User: The target is pyrimidine/purine nucleoside phosphorylase from Geotalea uraniireducens: MSEFKNVTIIREANVYFNGGVTSRTIIFDSGCKKTLGVMMPGDYEFNTGSAELMEILSGDLDVLLPGADSWQTIKGGESFDVPANAAFKLKVKSLTDYCCSFLD

The starting antibody Fv is: VH: QVQLQQSGPRLVRPSQTLSLTCAISGDSVSNQFYEWSWIRQSPSRGLEWLGRTYNNPPSKNDYAVSVKSRITVNPDTSRNQFTLQLNSVTPEDTALYYCARANRGPFQSSFGPFDYWGQGTLVTVSS VL: QSALTQPASVSGSPGQSITISCTGTSSDDGRLLLVNWYQQHPDKAPKVLLYEVSKRPSGVSSRFSGSKSGNTASLTISGLQAEDQADYHCSSLGSNYRLVFGGGTKLTVL

Computed backbone of the complex, before any changes:
Amino acid sequence: MSEFKNVTIIREANVYFNGGVTSRTIIFDSGCKKTLGVMMPGDYEFNTGSAELMEILSGDLDVLLPGADSWQTIKGGESFDVPANAAFKLKVKSLTDYCCSFLD
Amino acid sequence: QVQLQQSGPRLVRPSQTLSLTCAISGDSVSNQFYEWSWIRQSPSRGLEWLGRTYNNPPSKNDYAVSVKSRITVNPDTSRNQFTLQLNSVTPEDTALYYCARANRGPFQSSFGPFDYWGQGTLVTVSS
Amino acid sequence: QSALTQPASVSGSPGQSITISCTGTSSDDGRLLLVNWYQQHPDKAPKVLLYEVSKRPSGVSSRFSGSKSGNTASLTISGLQAEDQADYHCSSLGSNYRLVFGGGTKLTVL
């Protein structure tokens, strides 16, 4: 899906790693939320609260998921899931555009 | 496992400053993926969010309109805690005070529910 | 006055289903954005039951469900049990990144 219609956008940006990772929060009429953001090249570590679907709209990164033995390459048009209450690592190789959805 | 342990005086006189401390174990107050709030509860007002501190470079605070002229919430990384200071208290500030954590990670967005709470501190404001 | 209105009390018998409402007001604080529900037993801190209207954290029974229609969010408890007797609070995102709680609802299980 290339567009979101009739949403509330929280104007304050979420800013992490001194600007290396940024997002804006999008709230839908149903009451759920997503984030739209950008990641600059770099190495990052994150923790999840809820489970997440990461959609990579464009870019090139490697992800190390919880419990995984090896890194997985993810490119634009692809996605990956991250379980709730877990840590994961990213090696962002090029400027990356993403959408994050929060799962149950 | 994250735990929030509160401390502070239980009796404060009118016009003085109410000061409470929330000590954190199992996480860091400087963790950029969480925000740290104070919430109070009274029979007449129910639960009332007072304010929070978080790192959204630089460190930031948001405060409820009802108290913003009197409140300060400060993180203390060396002791891994955060404090509430509420100036010029009146008997209407008598309440059960809680500290609480909420998620704000880049993929989890701000404004998640409060997942860990302190044990509560009942503060009475009276002469 | 809270921007979110809850009934002061609700009662039900074991096995029944009950619903607790959280109604927004006309102010910017009453828009019911990112509605959460908390359960609070006597002398204990609140515990999250639902977030983002209907999402249930791990460990919360499927007997608890949430919905939103128009300017009202609802918490439904099916198969009511004695341990469900507690206070229930809704919250939402208000103006200027502030958080708002409803007045709370006391549930009595008869």

Where does it sit?

Reply: It lies across the target's strands, with CDR-H3 reaching a hydrophobic pocket around Phe46, Met54 and Phe88. Binder residues carry H: or L: for the heavy or light chain, target residues have no prefix, and numbering is sequential along each chain. All structures and binding effects here are computed, not measured.

User: What do H:Ser109Gln, L:Leu34Gln and L:Val53Tyr do?

Reply: This variant is predicted to bind worse. H:Gln109 reaches Asn14 but lacks serine's side-chain hydrogen bond to Lys33. L:Gln34 bonds to the Gly31 backbone instead of resting against Ile27 and Lys33, possibly a poor trade for nonpolar contact.

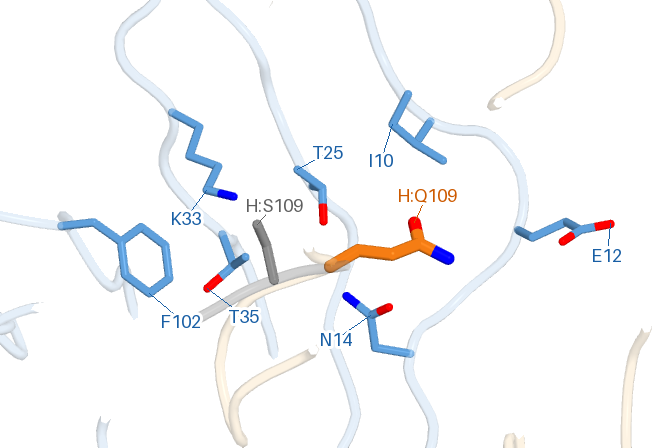
H:Ser109Gln is shown with the old side chain gray, the new one orange, and target residues, including Asn14 and Lys33, blue. Throughout, dashed lines are the polar contacts of just the one model drawn; the discussion ignores those that don't recur across predictions.

User: And H:Gln32Glu with L:Lys55Arg?

Reply: The pair ranks slightly better and becomes the working design. In CDR-L2, arginine's broad charged group forms a salt bridge with Asp104 and a hydrogen bond to Ser50, both absent with lysine. H:Glu32 keeps glutamine's contacts.

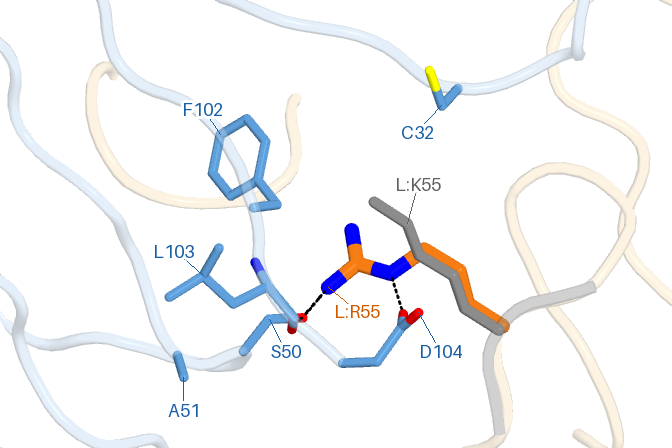
L:Lys55Arg appears beside Ser50, Phe102 and Asp104.

User: What about H:Ser30Thr, H:Glu35Ser and H:Gly105Ser?

Reply: Predicted binding is essentially unchanged, so none is kept. The first two positions make no lasting target contact either way, and H:Ser105, like glycine, only grazes Tyr16.

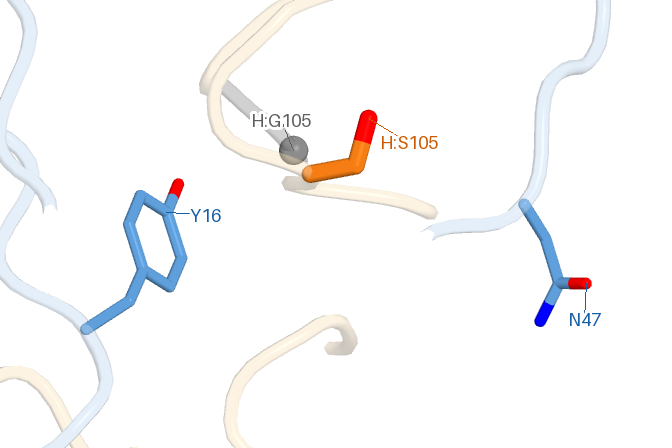
H:Gly105Ser is drawn with Tyr16 and Asn47.

User: How do H:Phe111Trp and L:Leu33Gln fare?

Reply: The modelled interface deteriorates. The larger ring keeps Ile10 and adds Thr25, while glutamine gains a hydrogen bond to Thr8. These contacts do not explain the decline.

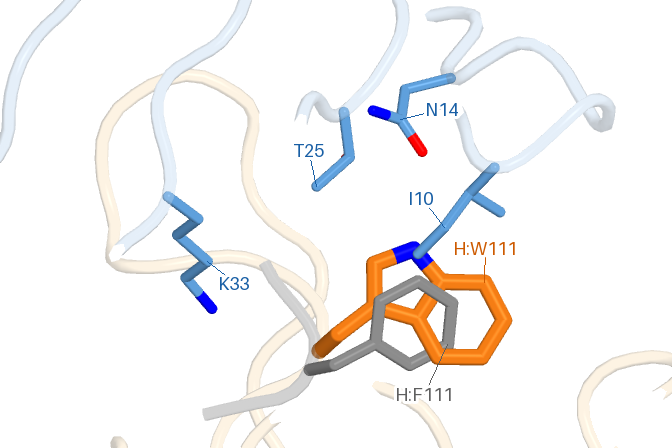
H:Phe111Trp appears near Ile10 and Thr25.

User: What of H:Tyr54Arg, H:Phe107Val and L:Tyr97His?

Reply: They rank worse. Arginine turns a hydrogen bond with Glu12 into a salt bridge, but valine no longer reaches Cys100 in the pocket, and histidine loses Ile10. Reduced hydrophobic packing may outweigh the new charge pair.

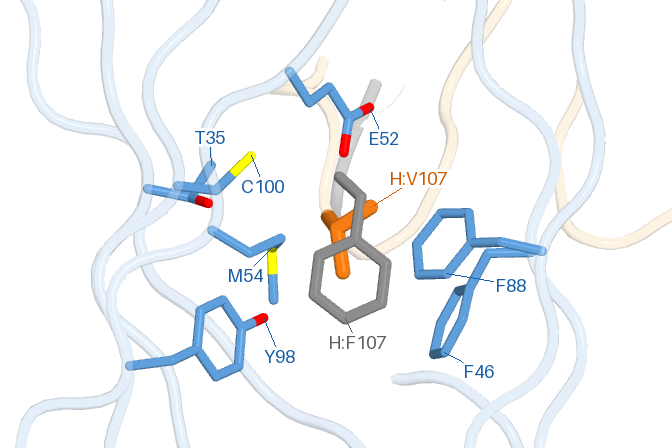
H:Phe107Val is shown among Phe46, Met54, Phe88 and Cys100.

User: And H:Gly105Ser, H:Gln108Ser and H:Ser109Gly?

Reply: This variant is predicted to bind far better and becomes the working design. Where glutamine made only glancing contact, H:Ser108 lies against Phe102 and bonds through its backbone to Lys33. H:Gly109 gives up its Lys33 bonds, but the backbones of H:Ser105, H:Pro106 and H:Ser110 gain bonds to Tyr16, Tyr98 and Thr25, respectively. Smaller side chains at H:108 and H:109 may let CDR-H3 settle closer, though no substitution is isolated.

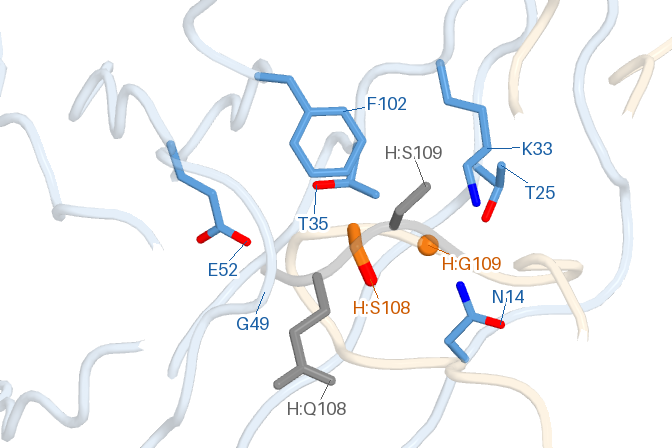
H:Gln108Ser and H:Ser109Gly appear with Thr25, Lys33 and Phe102.

User: What happens with H:Asn103Pro, H:Ser110Gly and H:Gly112Asn?

Reply: The modelled interface improves, and all three join the working design. H:Asn112 adds a hydrogen bond to Lys33, while H:Gly110 surrenders serine's bonds to Thr25 and Lys33. H:Pro103 has no stable target contact, so any contribution may come from shaping the loop.

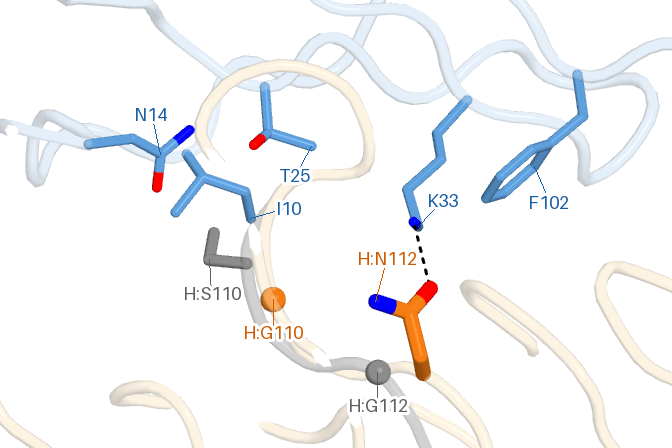
H:Ser110Gly and H:Gly112Asn are drawn near Thr25 and Lys33.

User: How about H:Ser105Gly, H:Ser108Gln and H:Asn112Tyr?

Reply: That combination ranks worse. Tyrosine leans on Phe102 but loses asparagine's bond to Lys33, a plausible cost. H:Gln108 retains serine's contacts, and H:Gly105 gains a backbone bond to Tyr16.

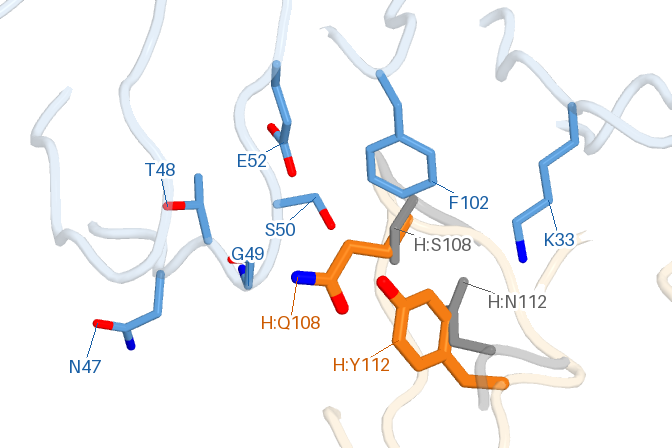
H:Ser108Gln and H:Asn112Tyr appear beside Lys33 and Phe102.

User: And H:Asn56Met with H:Gly110Tyr?

Reply: Predicted binding is worse. Methionine's side chain cannot reproduce asparagine's hydrogen bonds to the Ala13 and Val15 backbone. Tyrosine adds packing against Ile10, Glu12 and Asn14, but H:Tyr54 loses its Glu12 bond, perhaps through crowding.

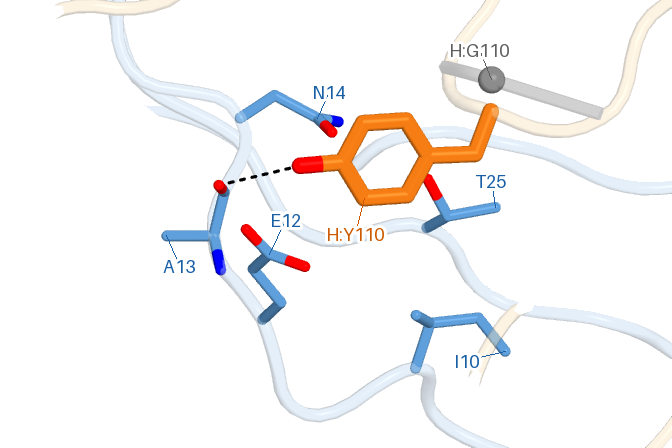
H:Gly110Tyr is shown with Ile10, Glu12 and Asn14.

User: What do H:Pro103Asn and L:Arg55Lys do?

Reply: With these reversions, the modelled interface deteriorates. Lysine still touches Phe102 but misses the Asp104 salt bridge, despite carrying the same charge. Asparagine only skims the target and may leave the loop less constrained than proline does.

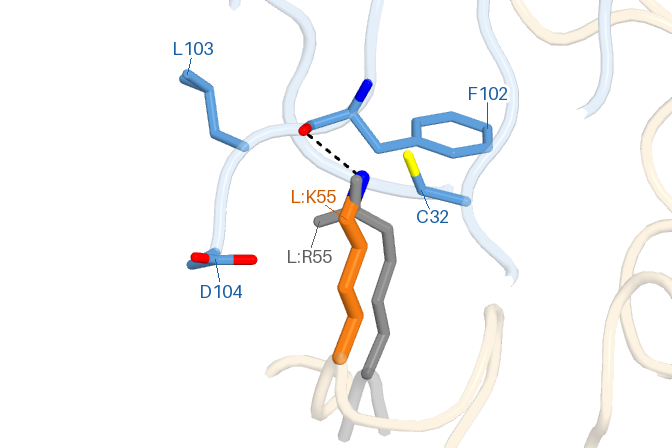
L:Arg55Lys appears near Phe102 and Asp104.

User: What about H:Phe107Val, L:Leu34Ser and L:Tyr51Asn?

Reply: The variant is predicted to bind worse. Valine loses Met39, Met54 and Tyr98, suggesting an underfilled pocket. In the framework, L:Asn51 drops tyrosine's contacts with Ser50 and Phe102, whereas L:Ser34 still touches Ile27 and Lys33.

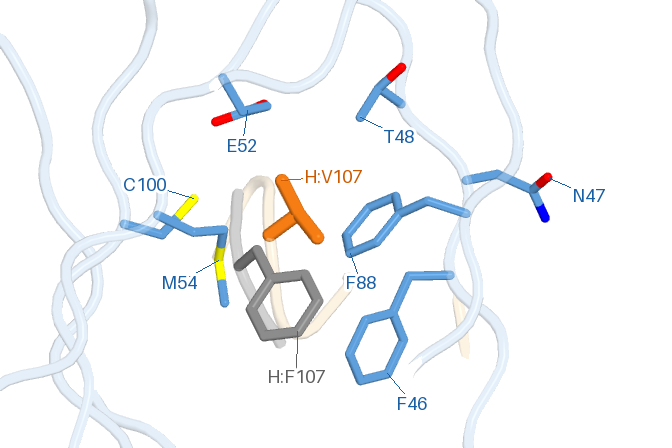
H:Phe107Val is drawn among Phe46, Met54 and Phe88.

User: And H:Ser108Leu with L:Tyr97Ser?

Reply: They rank worse. Leucine finds no partners beyond serine's. In CDR-L3, removing the ring sacrifices packing against Ile10 and Glu12 and a bond to the Glu12 backbone, which may be the greater cost.

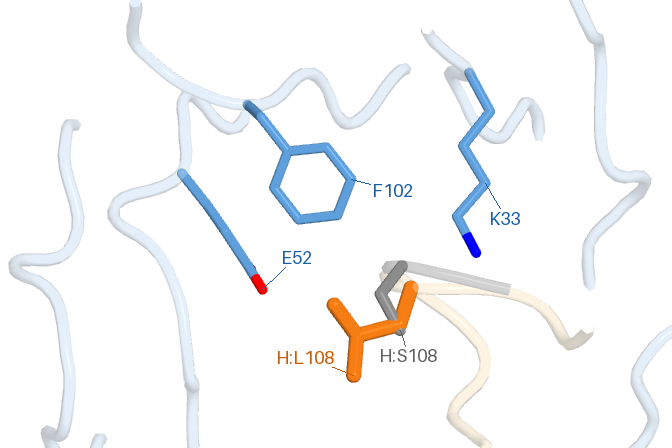
H:Ser108Leu appears with Lys33 and Phe102.

User: How do H:Pro57Val, H:Ser105Trp and H:Ser108Met fare?

Reply: The modelled interface deteriorates. Each adds contact: valine with Val15 and Asn18, tryptophan with Asn47 through Gly49, and methionine with Gly49. However, H:Phe33 loses Phe46, and H:Pro106 loses Val21 and Ser23, so the added bulk may displace neighbouring residues.

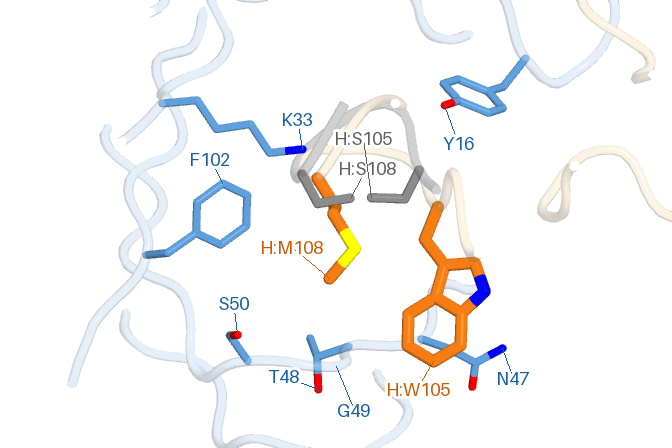
H:Ser108Met and H:Ser105Trp are shown near Asn47, Gly49 and Phe102.

User: What of H:Glu32Gln, H:Pro57Gly and H:Ser108Ala?

Reply: They rank about level, and the working design stays. Alanine preserves the backbone bond to Lys33 and contact with Phe102, suggesting that serine's hydroxyl is dispensable. Glutamine keeps Tyr16, and glycine, like proline, merely brushes Val15.

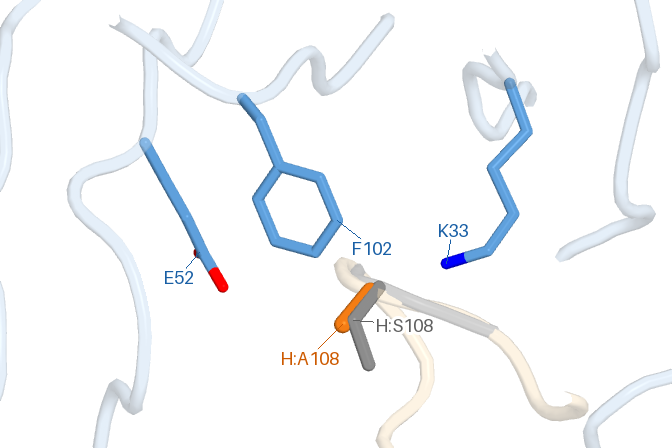
H:Ser108Ala is drawn beside Lys33 and Phe102.

User: And H:Glu32Gln with H:Ser105Gly?

Reply: Predicted binding hardly moves, so neither is adopted. Glutamine still rests on Tyr16, and glycine bonds to it through the backbone. L:Arg55 loses its salt bridge while remaining against Asp104, so that charge pair may not be essential.

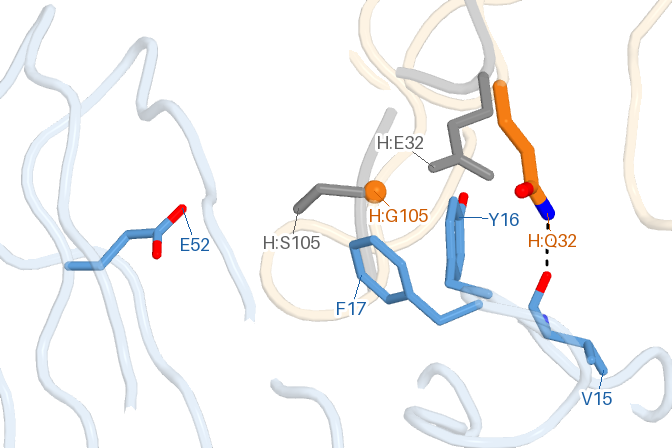
H:Glu32Gln and H:Ser105Gly appear with Val15 and Tyr16.

User: What happens with H:Pro103Asn, H:Ser108Gln and L:Arg55Lys?

Reply: This variant ranks worse. Glutamine adds a hydrogen bond to Ser50, but lysine loses the Asp104 salt bridge and Phe102 packing. H:Asn103 scarcely reaches Gly49, and H:Pro106 loses Val21 and Ser23, hinting at a shifted loop.

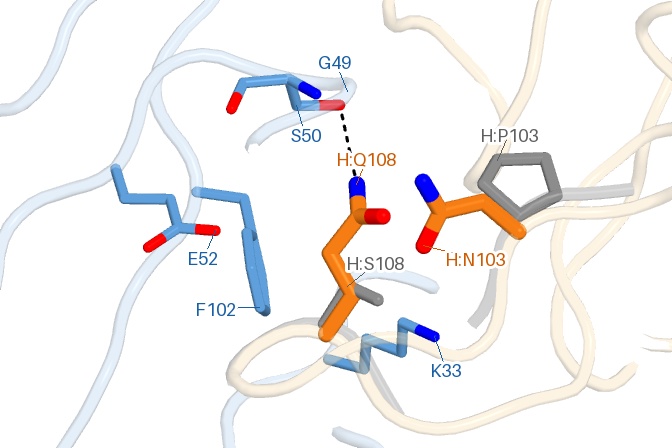
H:Ser108Gln and H:Pro103Asn are shown near Gly49, Ser50 and Phe102.

User: How about H:Ser105Tyr and L:Glu52Tyr?

Reply: The pair is predicted to bind worse. L:Tyr52 still bonds to Lys33, but loses Cys32 and removes a negative charge beside that lysine. H:Tyr105 reaches Asn47 through Gly49 while the binder loses contacts with Phe46, Val21 and Ser23, echoing the tryptophan variant at that position.

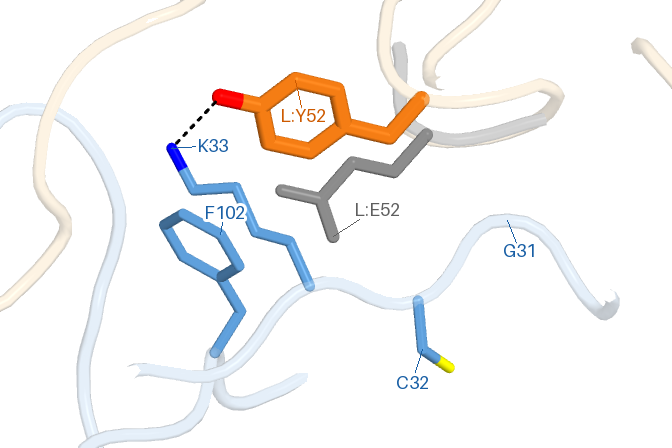
L:Glu52Tyr appears beside Cys32, Lys33 and Phe102.

User: Which design ranks best overall?

Reply: The working design carrying H:Gln32Glu, H:Asn103Pro, H:Gly105Ser, H:Gln108Ser, H:Ser109Gly, H:Ser110Gly, H:Gly112Asn and L:Lys55Arg. It is predicted to bind far better than the start, and its interface is modelled with confidence.

Its sequence is: VH: QVQLQQSGPRLVRPSQTLSLTCAISGDSVSNEFYEWSWIRQSPSRGLEWLGRTYNNPPSKNDYAVSVKSRITVNPDTSRNQFTLQLNSVTPEDTALYYCARAPRSPFSGGFNPFDYWGQGTLVTVSS VL: QSALTQPASVSGSPGQSITISCTGTSSDDGRLLLVNWYQQHPDKAPKVLLYEVSRRPSGVSSRFSGSKSGNTASLTISGLQAEDQADYHCSSLGSNYRLVFGGGTKLTVL

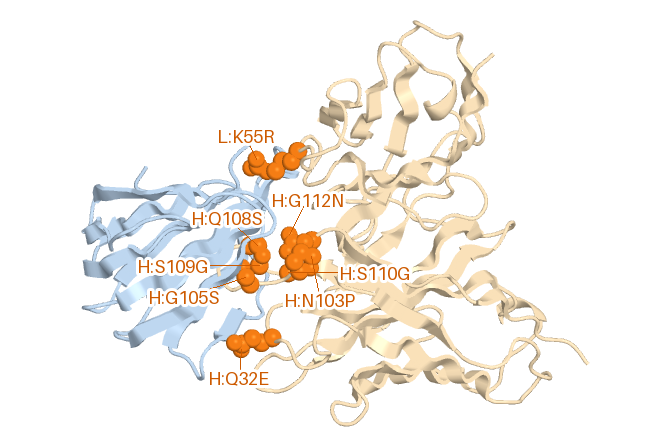
The whole final complex shows the target in pale blue, the binder in pale orange, and side chains that differ from the start as orange spheres.

User: What does this target want from a binder?

Reply: The predictions favor a large aromatic at H:107 filling the pocket, with H:Pro106 beside it and small residues at H:105 and H:108 through H:110. That arrangement appears to let the loop's backbone bond to Ser23, Thr35 and Lys33. They also favor proline at H:103 and a compact hydrogen-bonding partner for Lys33 at H:112.

Around this core, H:Phe33 covers Tyr16, Phe17 and Phe46, while H:Phe111 and L:Tyr97 cover Ile10. H:Asn56 bonds to the target's backbone, L:Glu52 sits beside Lys33, and L:Tyr51 and L:Arg55 engage the stretch from Phe102 to Asp104.

Because substitutions come in groups, these individual preferences remain inferences. The predictions argue against shrinking the aromatic anchors or putting bulky residues at H:105, H:108 or H:110, even when that bulk adds contacts.